# Editing a minibinder against CbpM

## The starting design

The target was the chaperone modulatory protein CbpM from Alphaproteobacteria, and the binder was a 65-residue minibinder. Every structure and effect on binding here is an informed guess from computation, and none was measured.

Target sequence: MKNLEEIVSLVPDLDRSDLERWLHDALIVAVEDHGSPRLDDVQVARVRLICALRYDMEVEEETLPVVLDLIDQLHATRERLFRLSQAVLAQDDEVRAAVLDIMAETRRGR

Starting binder sequence: MSRKRSAGELEAELQAFLREVYASPADRDVPIPEKLSEYDPAVQRVAAYESIAEYLRELKRERRR

Structure prediction before any mutation:
């Protein structure tokens, strides 16, 4: 867990006022600790991502929520696919093979 | 006509499918665990955000003149 001062020191070009605005707009989520917000490793990585979007790619502030939401939906979908793949592997050989055969047919040319 | 596939071949096909899902240049460094017990959502999300951020920085460097 890191406080805002630690994050600003760690992340090049990050302005504290930007970090505070992103917290206010709920683009990142903090846990309150004695009146001071703290971020876990996931949220620190999210701050670095927002910096790349804003400062490197010049994505507008008002567009950030849409881009971040799409990124989050993509990875949530990937997490669900991973869980589904593990459920398939837990099946009997015949069910497992049938599922994978159908998947190979759908992809065409494989 | 298809030969019966071994359990190892079926697992390899599923792993190949997962690798295609992560084939984007923005996700090339995101790990794909072999078992559900090895899947840590926080580790996965950190890797995903960091991989995208690095990809964006690389795109900027390639366009710098």
């Amino acid at each position: 867990m890191k406080n805002l001062e630690e994050i600003v020191s760690l992340v090049p070009d990050l302005d504290r006022s930007d970090l505070e605005r992103w917290l206010h707009d709920a683009l990142i989520v903090a846990v309150e600790d004695h009146g001071s917000p703290r971020l876990d490793d996931v949220q620190v990585a999210r701050v670095r991502l927002i910096c790349a979007l804003r400062y490197d790619m010049e994505v507008e502030e008002e567009t950030l929520p849409v881009v971040l939401d799409l990124i989050d939906q993509l990875h949530a979908t990937r997490e669900r696919l991973f869980r589904l793949s593990q459920a398939v592997l837990a099946q009997d050989d015949e069910v497992r093979a049938a599922v994978l055969d159908i998947m190979a047919e759908t992809r065409r040319g494989r | 006509m298809s030969r019966k596939r071994s359990a190892g071949e079926l697992e390899a096909e599923l792993q190949a499918f997962l690798r295609e899902v992560y084939a984007s240049p923005a996700d090339r460094d995101v790990p794909i665990p072999e078992k559900l017990s090895e899947y840590d959502p926080a580790v996965q999300r950190v890797a995903a955000y960091e991989s995208i951020a690095e990809y964006l920085r690389e795109l900027k460097r390639e366009r710098r003149r």

The binder laid two helices and their connecting loop across a largely helical site. In helix 1, L10, L14, F17 and L18 covered a nonpolar stretch including target F82, L89, L100 and M103. Loop residues P33, L36 and Y39 gathered around target F82. In helix 2, Y49, I52 and L56 lay along target L49, L53 and their neighbors. Binder R5, E20, D27, R45 and K60 formed salt bridges.

## Contacts along the two helices

L10A/Y49A/E54R yielded a mutant predicted to grip the target about as firmly as the starting design, which was retained. Binder Y49 had packed against target A45, R46, L49 and I71 and hydrogen-bonded to target R46 and D72. Alanine reached only target A45 and L49. Binder A10 traded target A97 and L100 for R96, and position 54 made no stable contact either way. New packing by binder R5, L14 and L18 may have offset the losses.

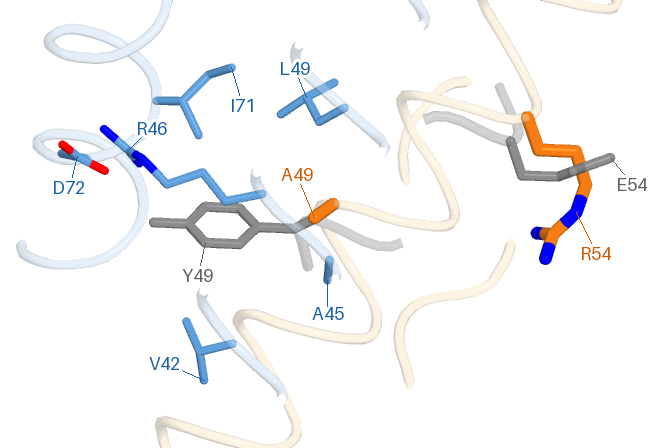
Y49A and E54R, with target V42, A45, R46, L49, I71 and D72; old side chains are gray, new ones orange and target residues blue. Throughout, dashed lines are the polar contacts of just the one model drawn; only those that persist from model to model count as bonds in the text.

L14K/E34A/K60H kept computed binding roughly steady and was not carried forward. Binder K14 lost the leucine's contacts with target S85 and L100 and brought a positive charge near target R96. Binder H60 replaced a salt bridge to target D56 with a hydrogen bond to its backbone and packing on target M57. Position 34 still only grazed the target. The contacts did not explain why a charge among nonpolar residues was tolerated.

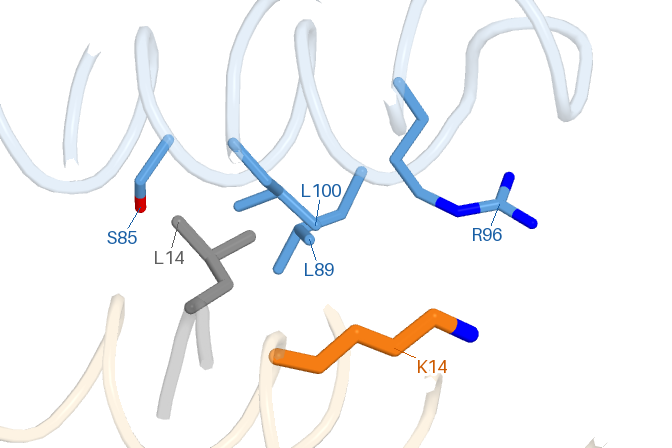
L14K, with target S85, L89, R96 and L100.

With S6T/A42E/Q44M installed, the mutant was predicted to be a superior binder, and it became the best design so far. Binder S6 and Q44 had made no lasting contact. Now binder T6 hydrogen-bonded to target D93 and packed against target R96 and A97, while the nonpolar M44 joined the cluster around target F82. Binder E42 also engaged target V42 more fully. Any of these additions could have contributed.

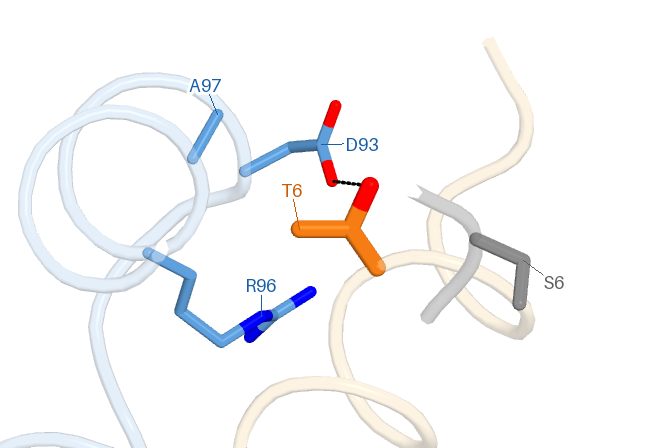
S6T, with target D93, R96 and A97.

The expected effect of T6S/E11K/R45L on affinity was detrimental, and the mutant was dropped. Returning to serine erased the contacts of binder T6. Binder L45 kept target V42 but lost the arginine's packing on target H75 and its salt bridge to target E79. Binder K11 touched target L89 as the glutamate had, so the losses at positions 6 and 45 were the likelier causes.

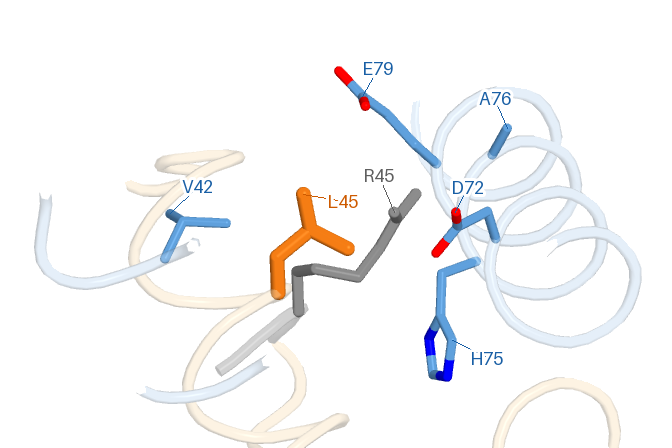
R45L, with target V42, D72, H75, A76 and E79.

Following Y22H/D27E/Y49I, the modelled complex showed severely impaired binding, so the edits were discarded. In the loop, binder H22 retained target R78 and F82, and binder E27 kept the salt bridge to target R78 while adding a hydrogen bond to target H75. The obvious loss was at binder I49, which reached only target A45 and L49. Yet alanine had shed similar contacts in a tolerated mutant, so that loss alone was an incomplete explanation.

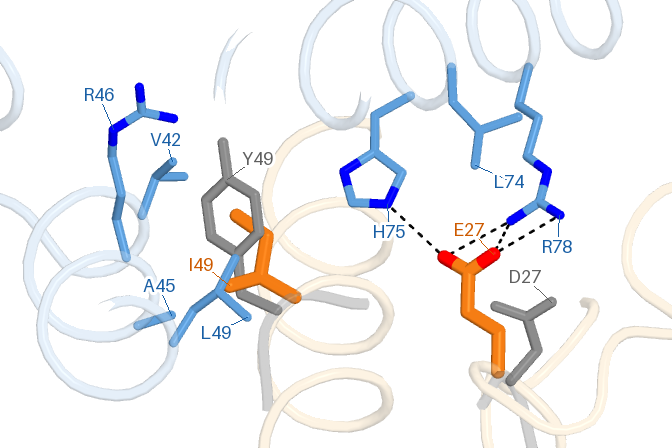
Y49I and D27E, with target V42, A45, R46, L49, H75 and R78.

A7Q/L18M/R57D gave a binder expected to hold the target less firmly than the best design so far, and it was set aside. Binder Q7 hydrogen-bonded to target R96, and binder M18 preserved the leucine's packing on target L81 and F82. Binder D57, however, put a negative charge near target D56, where the arginine had made only glancing contact. Repulsion was a plausible cause.

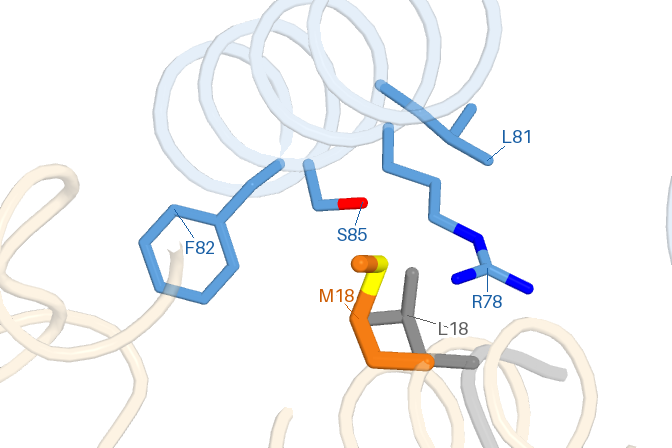
L18M, with target R78, L81, F82 and S85.

E11K/R45L/V46A sharply lowered predicted binding and was also dropped. Binder K11 still met target L89. Binder L45 packed on target V42 and H75 but could not pair with target E79. Next door, shrinking binder V46 to alanine gave up target D41 and A45, leaving only V42. Weakening two adjacent contacts may have loosened the start of helix 2.

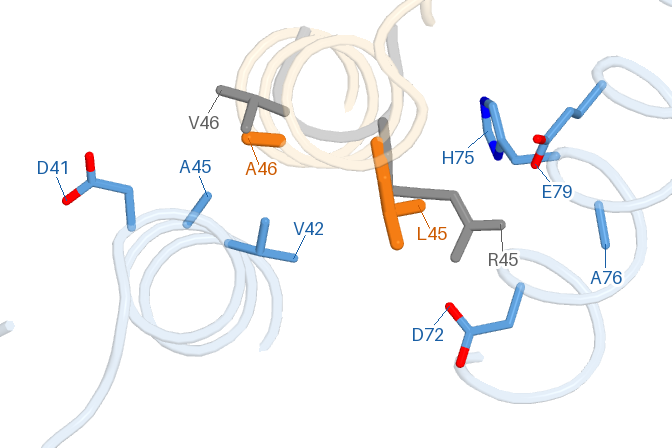
R45L and V46A, with target D41, V42, A45, H75 and E79.

## The loop and its flanking helices

With L10S/I32F/Y49F in place, the model indicated a superior binder, and this became the best design so far. Binder F49 kept all the tyrosine's packing, on target V42, A45, R46, L49 and I71, without its hydrogen bonds. This suggested that the ring mattered more than the hydroxyl. Binder F32 offered target F82 an aromatic partner in place of isoleucine. Binder S10 gave up several nonpolar contacts but hydrogen-bonded to target R96. No single edit could be credited.

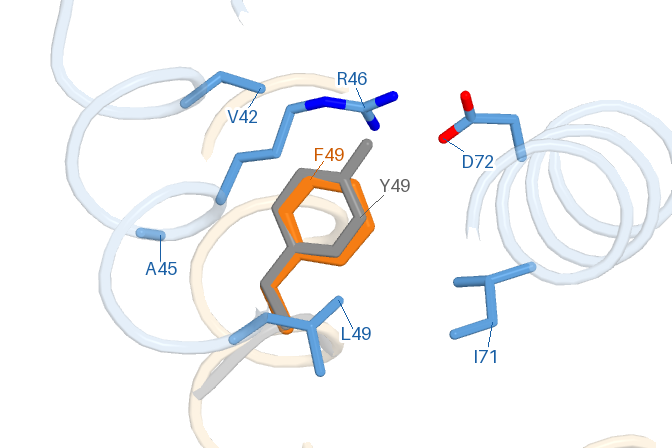
Y49F, with target V42, A45, R46, L49, I71 and D72.

The computed effect of A7L/P41I/R45H on affinity was strongly detrimental, and the mutant was rejected. Binder L7 and I41 turned marginal contacts into packing on target L89 and E79, respectively. Binder H45, shorter than arginine and mostly neutral, lost target H75 and the salt bridge to target E79. That probably hurt, though removing the proline could also have altered the start of helix 2.

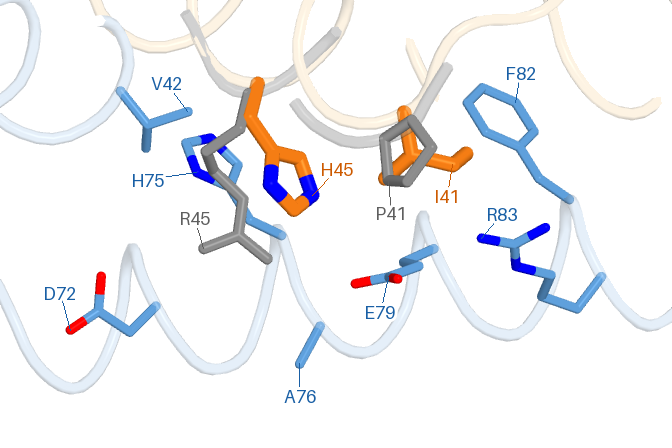
R45H and P41I, with target V42, H75, E79 and F82.

After F32K/L36Y/K60N, predicted binding was badly impaired, and the edits were not kept. Binder K32 made no stable contact, removing a ring from beside target F82. Binder Y36 still touched target F82 but exchanged target S85 and L89 for packing on R83 and Q86. Binder N60 reduced the salt bridge with target D56 to a neutral hydrogen bond. The cost may have been shared.

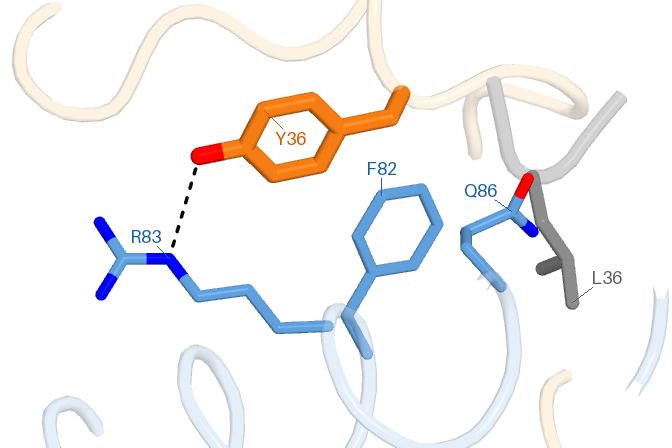
L36Y, with the old binder laid onto the new pose, beside target F82, R83 and Q86.

Y22F/R45D/L56I produced a binder predicted to grip less firmly than the best design so far, which stayed in place. Binder F22 retained target R78 and F82, and binder I56 retained target A52, L53 and M57. Binder D45 kept only target V42. An acid cannot replace arginine as a partner for target E79, making this the most evident liability.

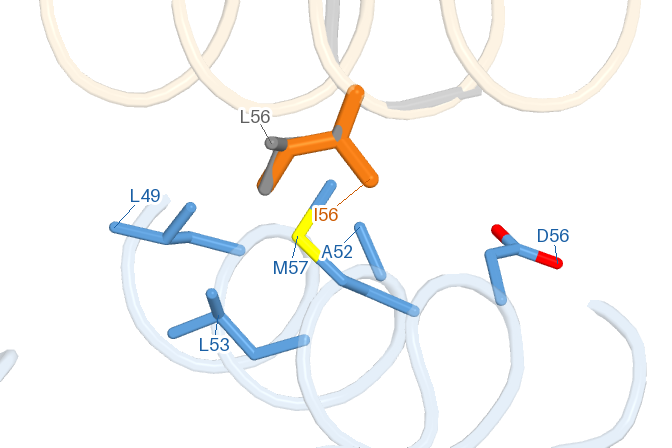
L56I, with target L49, A52, L53, D56 and M57.

L36Y/A48S/I52L lowered modelled binding and was discarded. Binder S48 added hydrogen bonds to target H75 and R78, and binder L52 reached target I71 as well as L49. Binder Y36 kept the leucine's packing partners but lost the backbone hydrogen bond to target Q86, while binder Y39 lost target E79. Tyrosine may have been too bulky for this loop, although the contacts gave no clear answer.

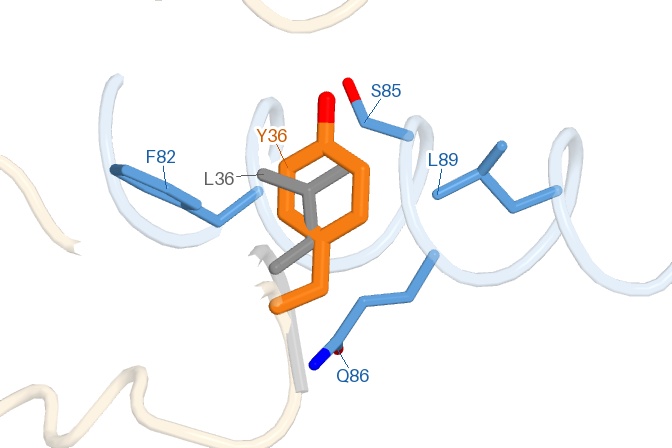
L36Y, with target F82, S85, Q86 and L89.

## The N-terminal segment and the helix ends

Carrying R5Y/E11D/D29G, the mutant was expected to be a superior binder, and it became the best design so far. Binder R5 had formed a salt bridge with target D101. Tyrosine hydrogen-bonded to that residue instead, packed against target A97 and L100, and made a backbone hydrogen bond with target R96. A ring with a polar tip plausibly suited this mixed surface. Binder D11 kept target L89, and position 29 remained out of contact, though glycine might have eased the loop's conformation.

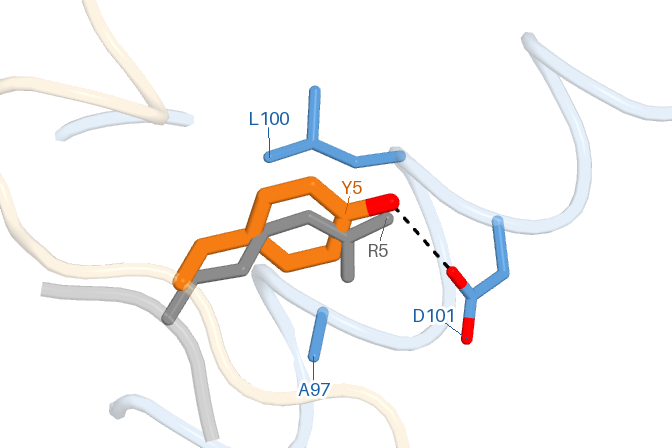
R5Y, with target A97, L100 and D101.

The predicted effect of E20M/Y22S/L56H on affinity was severely detrimental, and the mutant was dropped. It could not be placed reliably on the target, so its new contacts were unknown. The edits removed the acid paired with target R107, the ring lying on target R78 and F82, and the leucine against target A52, L53 and M57.

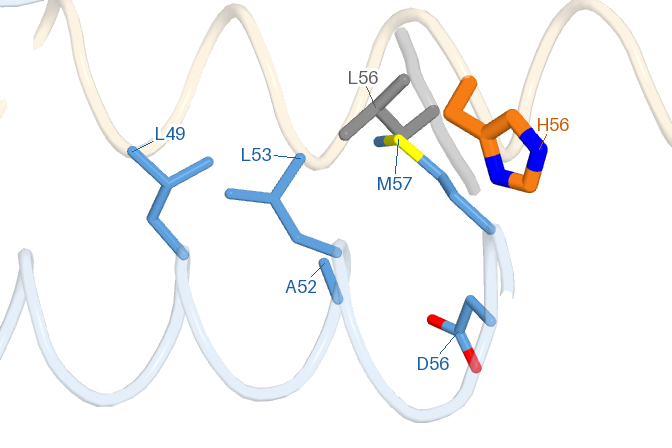
L56H, with target L49, A52, L53, D56 and M57.

Following F17M/Y22K/K60P, the complex showed greatly impaired binding in the model, and these edits were dropped too. Binder M17 kept target M103 but lost L81. Binder K22 left target F82 and only brushed the like-charged target R78. Binder P60 lost target D56 and, lacking a backbone NH, may have disrupted helix 2. Binder Y5 and S10 also lost their hydrogen bonds to the target.

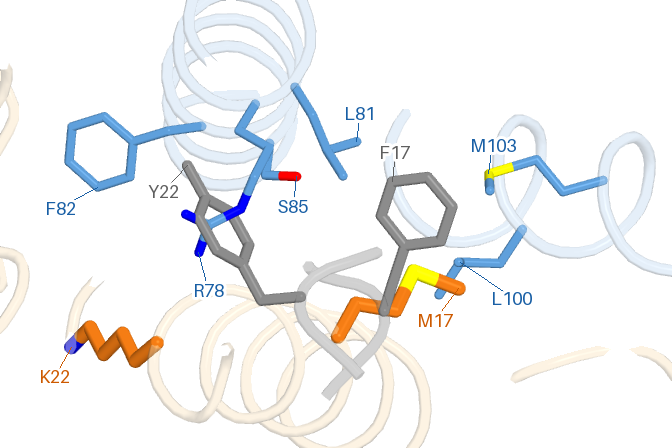
F17M and Y22K, with target R78, L81, F82, L100 and M103.

M1Y/A7W/V46M yielded a binder computed to hold on less firmly than the best design so far, and it was not kept. Binder Y1 made no steady contact where methionine had grazed target D101. Binder W7 gained packing on target L89, and binder M46 met target D41 and V42 as valine had. The contacts did not explain the decline.

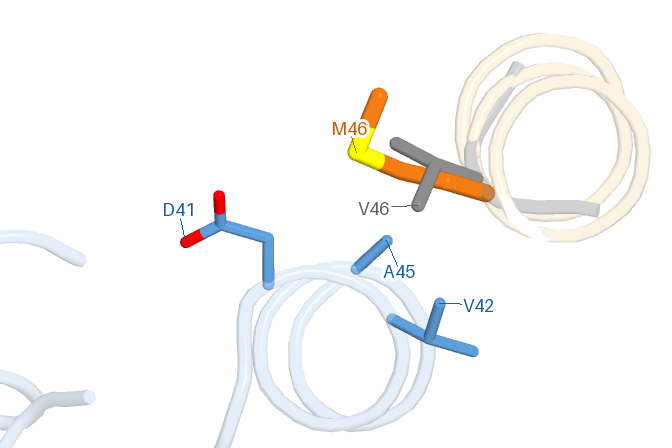
V46M, with target D41, V42 and A45.

## The final design

The best design overall combined S6T/A42E/Q44M, L10S/I32F/Y49F and R5Y/E11D/D29G. It was predicted to bind far better than the starting design, with a confidently modelled interface.

Final binder sequence: MSRKYTAGESDAELQAFLREVYASPADRGVPFPEKLSEYDPEVMRVAAFESIAEYLRELKRERRR

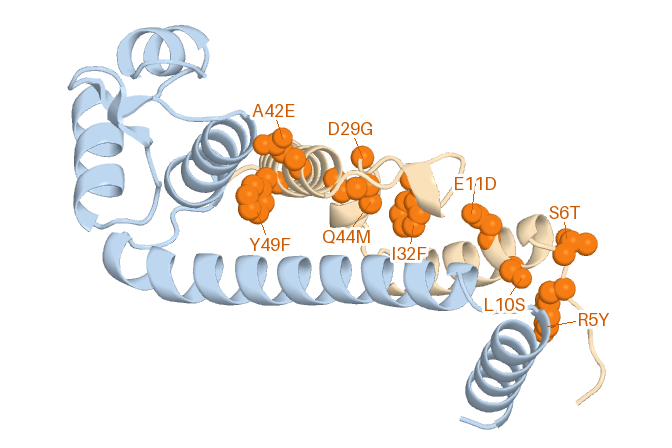
The final complex, with the target pale blue, the binder pale orange and side chains that differ from the start as orange spheres.

## What the predictions favor

The predictions favored broad nonpolar coverage. Binder L18, Y22, F32, P33, L36, Y39 and M44 surrounded target F82, while binder L14 and F17 covered the patch around target L81, L89 and M103. On helix 2, the favored arrangement had valine at 46, an aromatic ring at 49 and aliphatic residues at 52 and 56, facing target V42, A45, L49 and L53.

Polar partners completed the interface: binder R45 for target E79, E20 for target R107, D27 for target R78 and K60 for target D56. Arginine at 45 had the most repeated support, since every mutant replacing it lost the salt bridge and was predicted to bind worse. Near the N-terminus, the favored design used Y5, T6 and S10, with tyrosine supplying both packing and a hydrogen bond to target D101.

The predictions argued against an acid at binder position 57, tyrosine at 36, lysine in place of the rings at 22 and 32, and proline at 60. Extra bulk at position 7 added contacts but appeared only in mutants with weaker predicted binding. Because edits always came in threes, these preferences remain inferences about individual positions.